Side-chain swaps in an antibody Fv against a bacterial transcriptional regulator

The starting design is an antibody Fv that sits on a largely helical patch of a bacterial transcriptional regulator, with the heavy chain (HC) making most of the contact and the light chain (LC) helping. All structures here are predictions, and every verdict on binding is computed from them rather than measured.

Target: MKAIIEVKRRGSVFNPARKQIAEAGRGRTPDYRLSFESARTLFAELTPARLDLLNTLRGLGPSSVYALAKAAGRNYSNVHTDIARLTELGLVDRNEDDTVEVKFNAVEIRMALEQAA

Starting design: VH: EVQLVESGGGLVQPGGSLRLSCAASGFTISSYIIHWVRQAPGKGLEWVAYIIPKVGFTDYADSVKGRFTISADTSKNTAYLQMNSLRAEDTAVYYCSRDSITGSRDYGMDYWGQGTLVTVSS VL: DIQMTQSPSSLSASVGDRVTITCRASQAIIDLLAWYQQKPGKAPKLLIYAADRLQSGVPSRFSGSGSGTDFTLTISSLQPEDFATYYCQSVDDGFTFGQGTKVEIK

Predicted complex (target, then binder):
Amino acid sequence: MKAIIEVKRRGSVFNPARKQIAEAGRGRTPDYRLSFESARTLFAELTPARLDLLNTLRGLGPSSVYALAKAAGRNYSNVHTDIARLTELGLVDRNEDDTVEVKFNAVEIRMALEQAA
Amino acid sequence: EVQLVESGGGLVQPGGSLRLSCAASGFTISSYIIHWVRQAPGKGLEWVAYIIPKVGFTDYADSVKGRFTISADTSKNTAYLQMNSLRAEDTAVYYCSRDSITGSRDYGMDYWGQGTLVTVSS
Amino acid sequence: DIQMTQSPSSLSASVGDRVTITCRASQAIIDLLAWYQQKPGKAPKLLIYAADRLQSGVPSRFSGSGSGTDFTLTISSLQPEDFATYYCQSVDDGFTFGQGTKVEIK
């Protein structure tokens, strides 16, 4: 399962939730889709530090935010903030035992370019 | 029963080297953070280093950075502290301890070994 | 790194007394603080984690409180086995210990 992170094409309308529903209806585990209005808003949310954190958490497996901060070599409060935001974005899962994890094996960032005139 | 046993301490001259071992039983070190903490005679506790064996990440106190190396052999369930360029101020009892990766509020070193004495003296 | 300052550095008390030890962090650490007990010739023992959570097997006369920068360990009724040195530790931005508080029985 992948996380597919997209920038909306100007003038286009797309519905990532509808595509996820259609793939699930075919008996497949759908890729997670997250879209942003622009590259600016995408990289404002998905900073290099946050993307590195996803990779660290994937390697660590289900863990406390405390242990994740130690594995990332980062300040706990900052990691806690980043994990909270990544959870809101659907890129991190929080379990009932309060551990966090990444279930994706890849993150893909996609931006459709304008057609040539 | 959770147990940590340190070994490898002894007398060494300044500038020398020593390798400490921390043999774990009753748990798998790859499921934990393993720390070294030292205590000079008559003094307080000083954190030295940790390793997260599952991912191989390490970190060190500034006082030992560049001279000490923490490592682990998960097949032997054992962590190590390689101490090089030893100084008189490195004289201490060295403890290993474990810290949780998963537990929801486990911020602390819940099990400690009994320590091994390192004496750096000419 | 976060510096931890304990107060007092030593105290004398009688069996049955309420004992209070304070620990101050050089910057806010929320609840990333642990308390340890150490008896002479022994390894430290975890008493309190997450500032106010009692470790399994630790008597209920021990309690922790505080958040941010100011933390307190309380022994509600001192017992003969409680004379020891007590350490706080930040587990935020390093693993810095306070200098210790020696509790002696009068």

Numbering runs sequentially along each chain, and residues without an HC or LC label belong to the target. HC Ile33, HC Tyr50, HC Ile52, HC Phe57 and LC Phe95 surround Lys70, while HC Asp99, HC Tyr107 and LC Val91 meet Tyr66. HC Ile101 lies against Leu60, Ser63 and Ala67.

The first mutant combines HC threonine 102 to asparagine with LC leucine 32 to lysine. The threonine grazes Pro62, Ser64 and Thr99, and the leucine rests on Tyr76. The predicted complex is much looser than the starting one. No reliable binding mode emerges, and neither swap can be blamed alone.

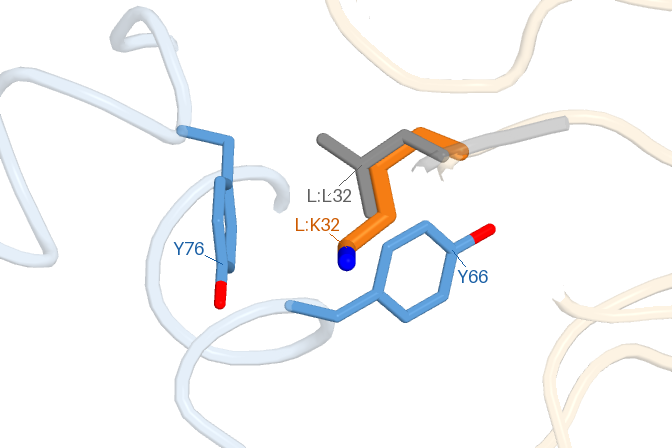
LC leucine 32 to lysine near Tyr66 and Tyr76, with the old side chain gray, the new one orange and target residues blue. In every panel, a dashed line is a polar contact in that particular model; the text follows the consensus of the predictions, so the two can differ.

HC serine 104 to aspartate changes a residue that brushes Asp97 and Asp98. The modelled hold on the target loosens sharply. The Fv has no dependable placement, plausibly because the new carboxylate repels those aspartates.

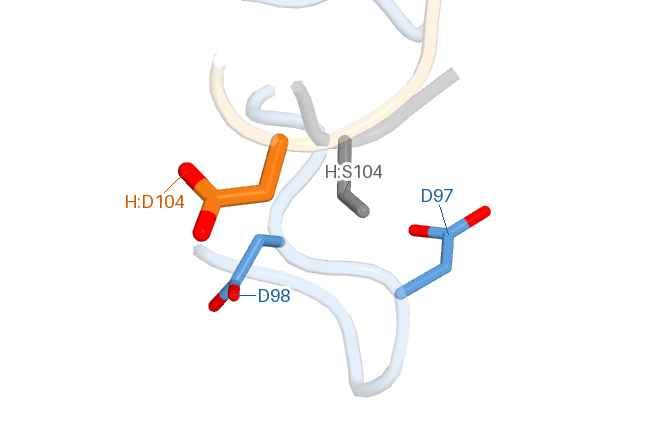
HC serine 104 to aspartate beside Asp97 and Asp98.

HC tyrosine 107 to aspartate replaces a ring lying against Tyr66. Predicted affinity is far lower. The docking becomes uncertain, and a short, charged side chain is probably a poor substitute for aromatic contact.

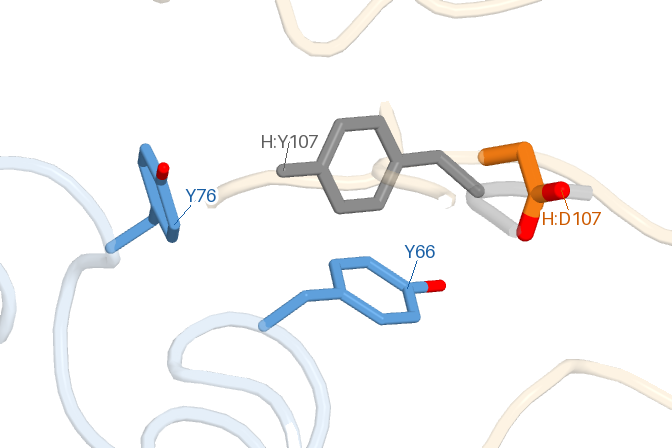
HC tyrosine 107 to aspartate with Tyr66 and Tyr76.

Another mutant pairs that same swap with HC isoleucine 33 to phenylalanine, altering contacts with Tyr66 and Lys70 respectively. Against the starting design, it loses heavily on computed affinity. No convincing arrangement appears, but the aspartate does that by itself, so we learn little about the phenylalanine.

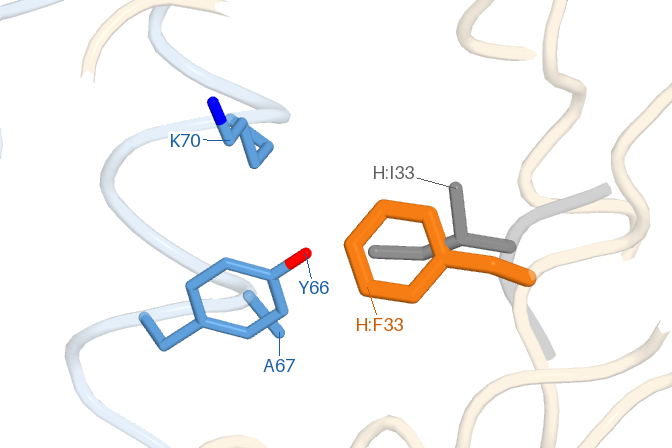
HC isoleucine 33 to phenylalanine near Tyr66, Ala67 and Lys70.

HC tyrosine 50 to glutamate replaces a residue that leans on Lys70 and hydrogen-bonds to its backbone. Expected affinity goes way down, and the model finds no trustworthy fit. Glutamate may look like a natural partner for lysine, but it likely cannot replace the ring's packing or the hydroxyl's ability to donate a hydrogen bond.

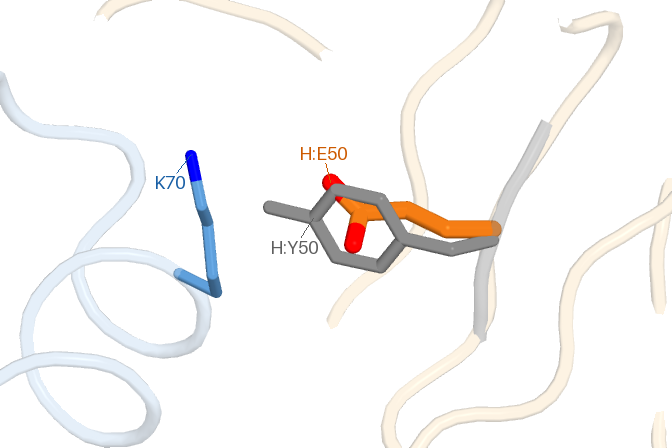
HC tyrosine 50 to glutamate at Lys70, with the mutant laid onto the earlier design's pose.

LC valine 91 to lysine changes a residue that touches Tyr66 and bonds through its backbone to Lys70. The modelled complex is tighter, making this the best design so far. Lysine keeps both interactions. HC Asp106 and LC Leu32 now reach Tyr66, while HC Tyr107 leaves it and HC Ile33 leaves Lys70. The benefit may come from this repacking around the tyrosine.

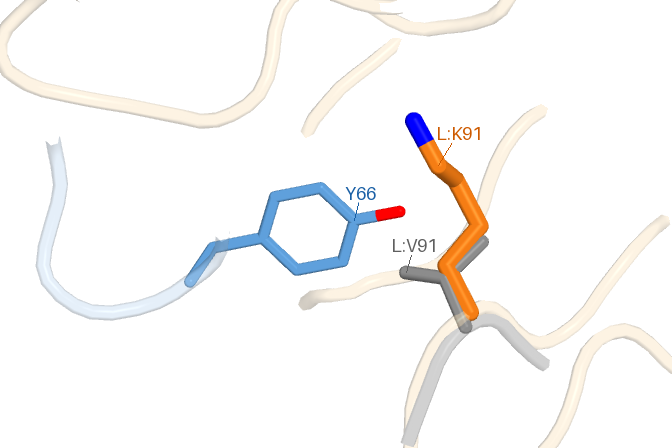
LC valine 91 to lysine beside Tyr66.

With LC Lys91 carried forward, a mutant joins HC isoleucine 101 to asparagine with LC isoleucine 30 to threonine. HC Ile101 contacts Leu60, Ser63 and Ala67 and makes backbone hydrogen bonds to Ser64, whereas LC Ile30 only skims Tyr76 and Ser77. The predicted hold loosens greatly. The binding mode is unresolved, and although the more engaged HC position is the natural suspect, the pair cannot be separated.

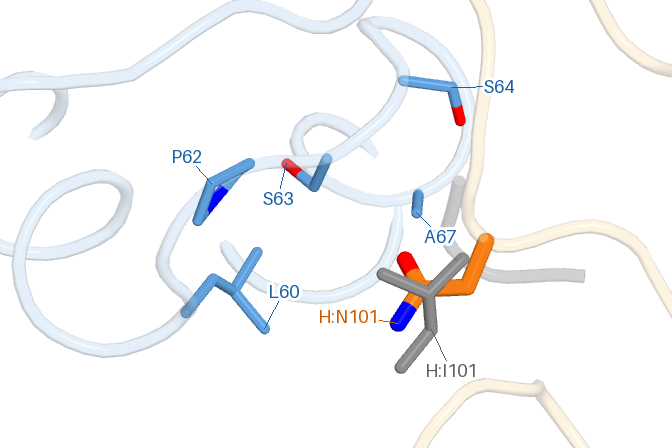
HC isoleucine 101 to asparagine among Leu60, Ser63, Ser64 and Ala67.

HC isoleucine 33 to alanine comes with HC isoleucine 101 to proline, replacing two side chains that now both touch Ala67. Computed affinity is much lower, with no credible docking. Alanine offers less nonpolar surface and proline lacks a backbone NH, so either could be responsible.

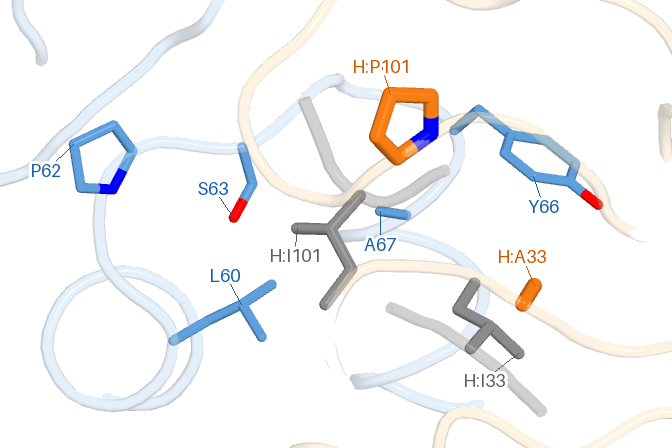
HC isoleucine 101 to proline and HC isoleucine 33 to alanine near Leu60, Tyr66 and Ala67.

HC aspartate 99 to tryptophan and HC isoleucine 101 to tyrosine together change a hydrogen-bond partner of Tyr66 and the residue beside Leu60. Against the best design so far, this mutant loses badly on predicted affinity. Its placement is unreliable, perhaps because the large rings crowd the interface.

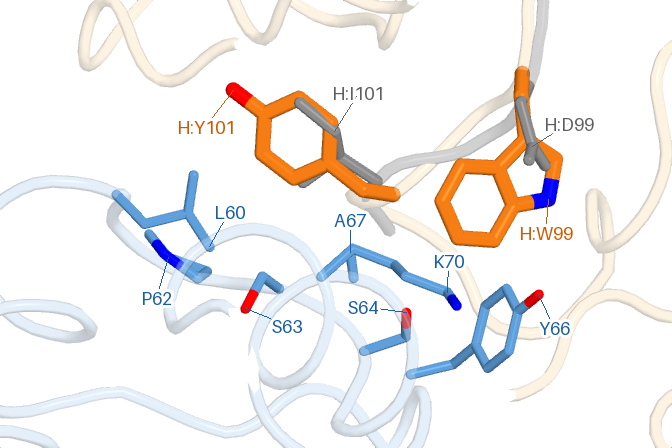
HC isoleucine 101 to tyrosine and HC aspartate 99 to tryptophan near Leu60, Ser64 and Tyr66.

HC isoleucine 101 to threonine tests the residue against Leu60, Ser63 and Ala67 by itself. Expected affinity drops steeply. The Fv shifts, putting the threonine against Tyr66, and both HC Tyr50 and HC Ile52 lose Lys70. Threonine branches like isoleucine but is smaller and polar, which suggests that a well-fitted hydrocarbon side chain here keeps the whole interface in register.

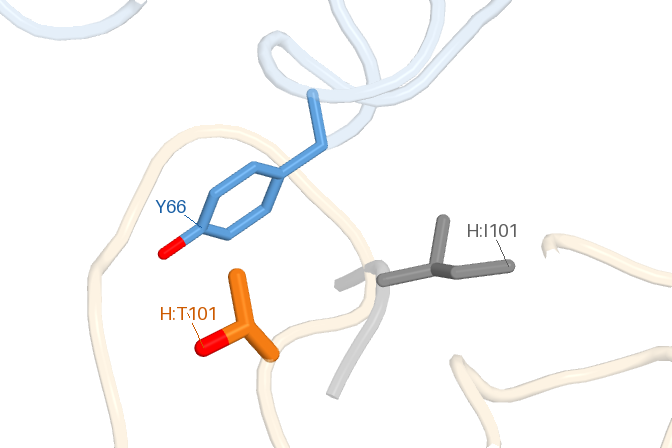
HC isoleucine 101 to threonine beside Tyr66, with the old binder laid onto the new pose.

HC aspartate 99 to glutamate is paired with LC phenylalanine 95 to leucine. The aspartate hydrogen-bonds to Tyr66, and the phenylalanine lies against Lys70. The computed complex is tighter, so both swaps join the best design so far. Glutamate preserves the bond and packing with Tyr66, while leucine only grazes Tyr66 and Lys70. HC Ile33 regains Lys70, and LC Leu32 lets go of Tyr66. A longer acid and a smaller hydrophobe may fit better together, but neither earns separate credit.

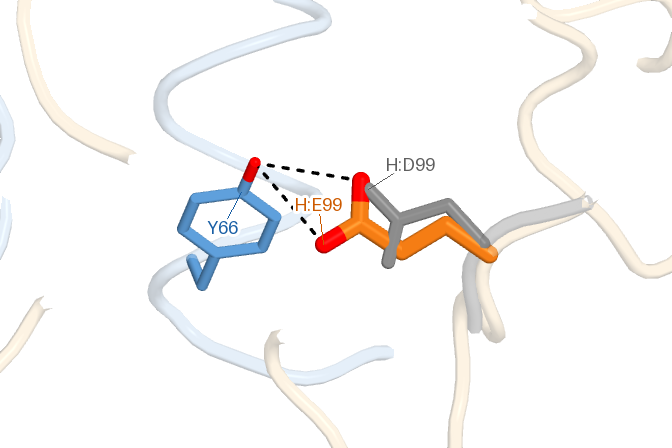
HC aspartate 99 to glutamate beside Tyr66.

HC threonine 102 to arginine comes with LC lysine 91 to glutamine. The threonine lightly touches Pro62, Ser63, Ser64 and Thr99, and the lysine meets Tyr66 and Lys70. The modelled hold loosens a great deal. Yet arginine forms a salt bridge with Asp97 and rests on Thr99, and glutamine keeps the lysine's contacts, so the contacts do not explain the loss.

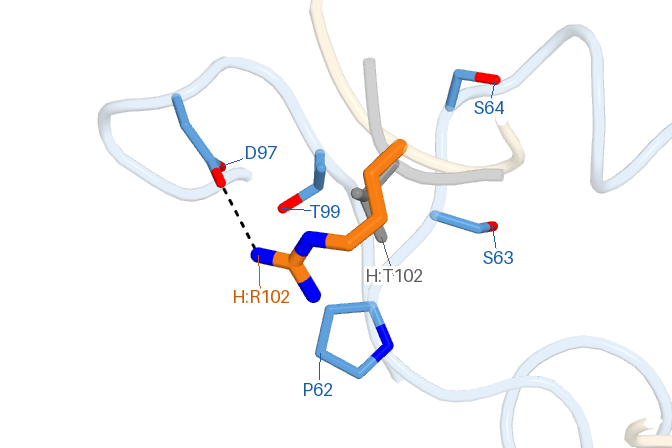
HC threonine 102 to arginine near Pro62, Asp97 and Thr99.

HC phenylalanine 57 to leucine replaces a ring spanning Lys70, Ala71 and Gly73. Predicted affinity is far lower, and no firm binding mode remains. Leucine probably covers too little of this helix end and has no polar group to compensate.

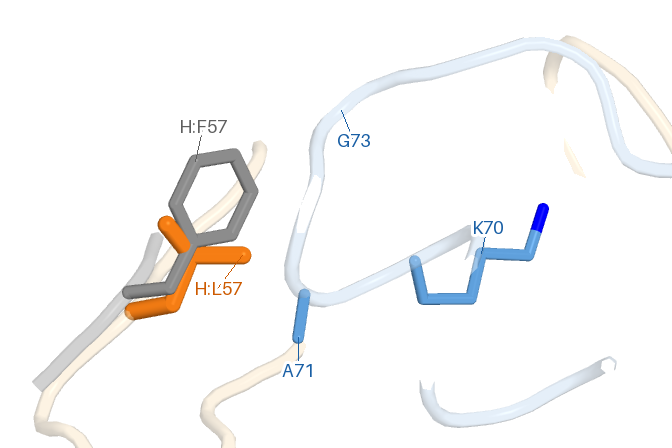
HC phenylalanine 57 to leucine beside Lys70, Ala71 and Gly73.

HC tyrosine 50 to tryptophan again changes the residue bonded to the Lys70 backbone. Against the best design so far, it loses by a wide margin on computed affinity. Tryptophan still touches Lys70, but the hydrogen bond disappears. HC Ile33 and HC Phe57 lose Lys70 and HC Val55 loses Gly59, although HC Ser104 gains a bond to Asp98. Together with the glutamate result, this suggests that both tyrosine's size and its hydroxyl matter.

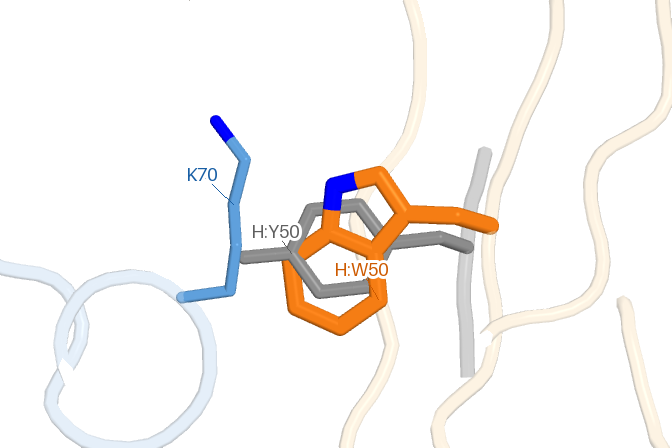
HC tyrosine 50 to tryptophan at Lys70.

HC phenylalanine 57 to arginine revisits the ring over Lys70, Ala71 and Gly73. Expected affinity goes up, and this becomes the best design so far. Arginine rests on Ala71 and hydrogen-bonds to its backbone, while HC Thr102 settles against Thr99 and HC Ser104 bonds to Asp98. Helix ends often expose backbone carbonyls, so a long donor may supply what leucine cannot.

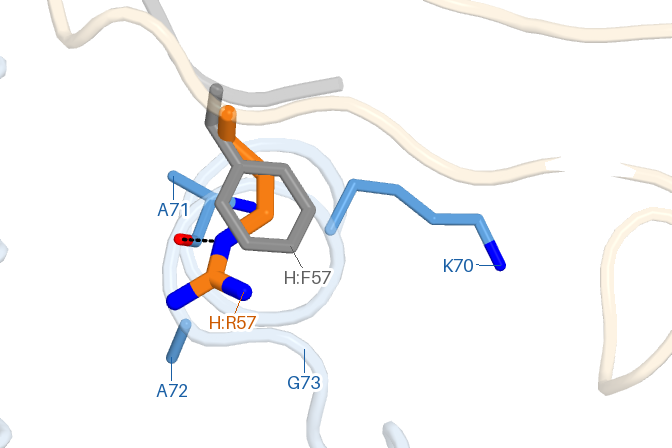
HC phenylalanine 57 to arginine beside Lys70, Ala71, Ala72 and Gly73.

LC leucine 95 to glutamate changes a side chain that now sits against Lys70. The predicted complex is looser. Glutamate does form a salt bridge with Lys70, but HC Ile33 loses that lysine, HC Arg57 loses its bond to Ala71, and HC Thr102 leaves Thr99. The charge pair apparently does not repay the disturbance.

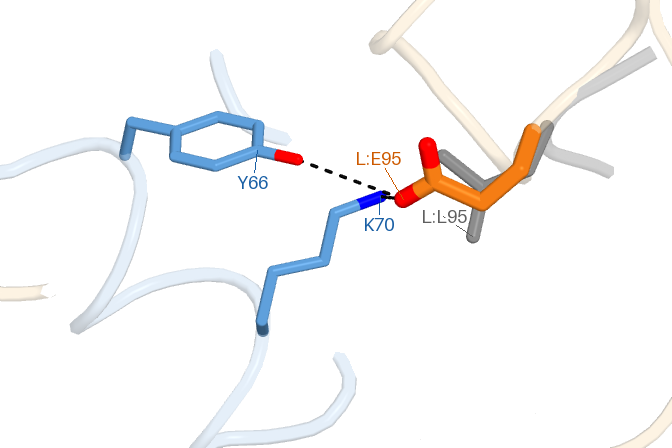
LC leucine 95 to glutamate near Tyr66 and Lys70.

The best design overall carries HC Arg57, HC Glu99, LC Lys91 and LC Leu95. It is predicted to bind far better than the start, with a confidently modelled interface.

Final design: VH: EVQLVESGGGLVQPGGSLRLSCAASGFTISSYIIHWVRQAPGKGLEWVAYIIPKVGRTDYADSVKGRFTISADTSKNTAYLQMNSLRAEDTAVYYCSRESITGSRDYGMDYWGQGTLVTVSS VL: DIQMTQSPSSLSASVGDRVTITCRASQAIIDLLAWYQQKPGKAPKLLIYAADRLQSGVPSRFSGSGSGTDFTLTISSLQPEDFATYYCQSKDDGLTFGQGTKVEIK

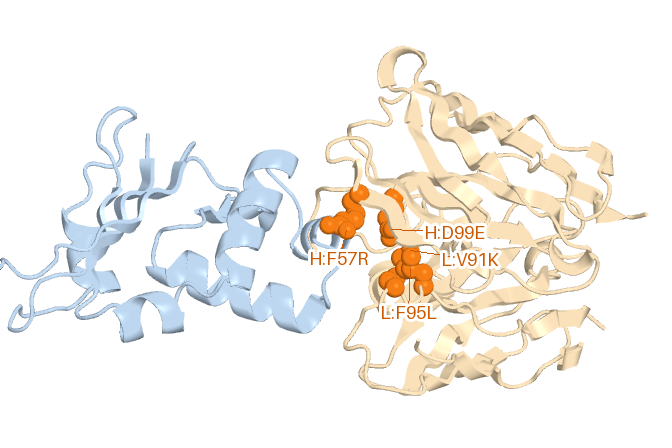
The final complex, with the target pale blue, the binder pale orange and the side chains that differ from the start as orange spheres.

The predictions favor a binder that grips Tyr66 and Lys70 while anchoring HC Ile101 against Leu60, Ser63 and Ala67. Around Lys70, they favor tyrosine at HC 50 for its backbone bond, nonpolar neighbors at HC 33, HC 52 and LC 95, and arginine at HC 57 to reach the Ala71 backbone. Around Tyr66, they favor an aromatic ring at HC 107, lysine at LC 91 and an acid at HC 99, where glutamate gains in company with LC Leu95.

They disfavor a smaller polar residue at HC 101, leucine at HC 57, tryptophan at HC 50, and acids at HC 50, HC 104, HC 107 or LC 95. Here, a new salt bridge is no guarantee of better predicted binding, and preserving the packing and backbone hydrogen bonds looks the safer course.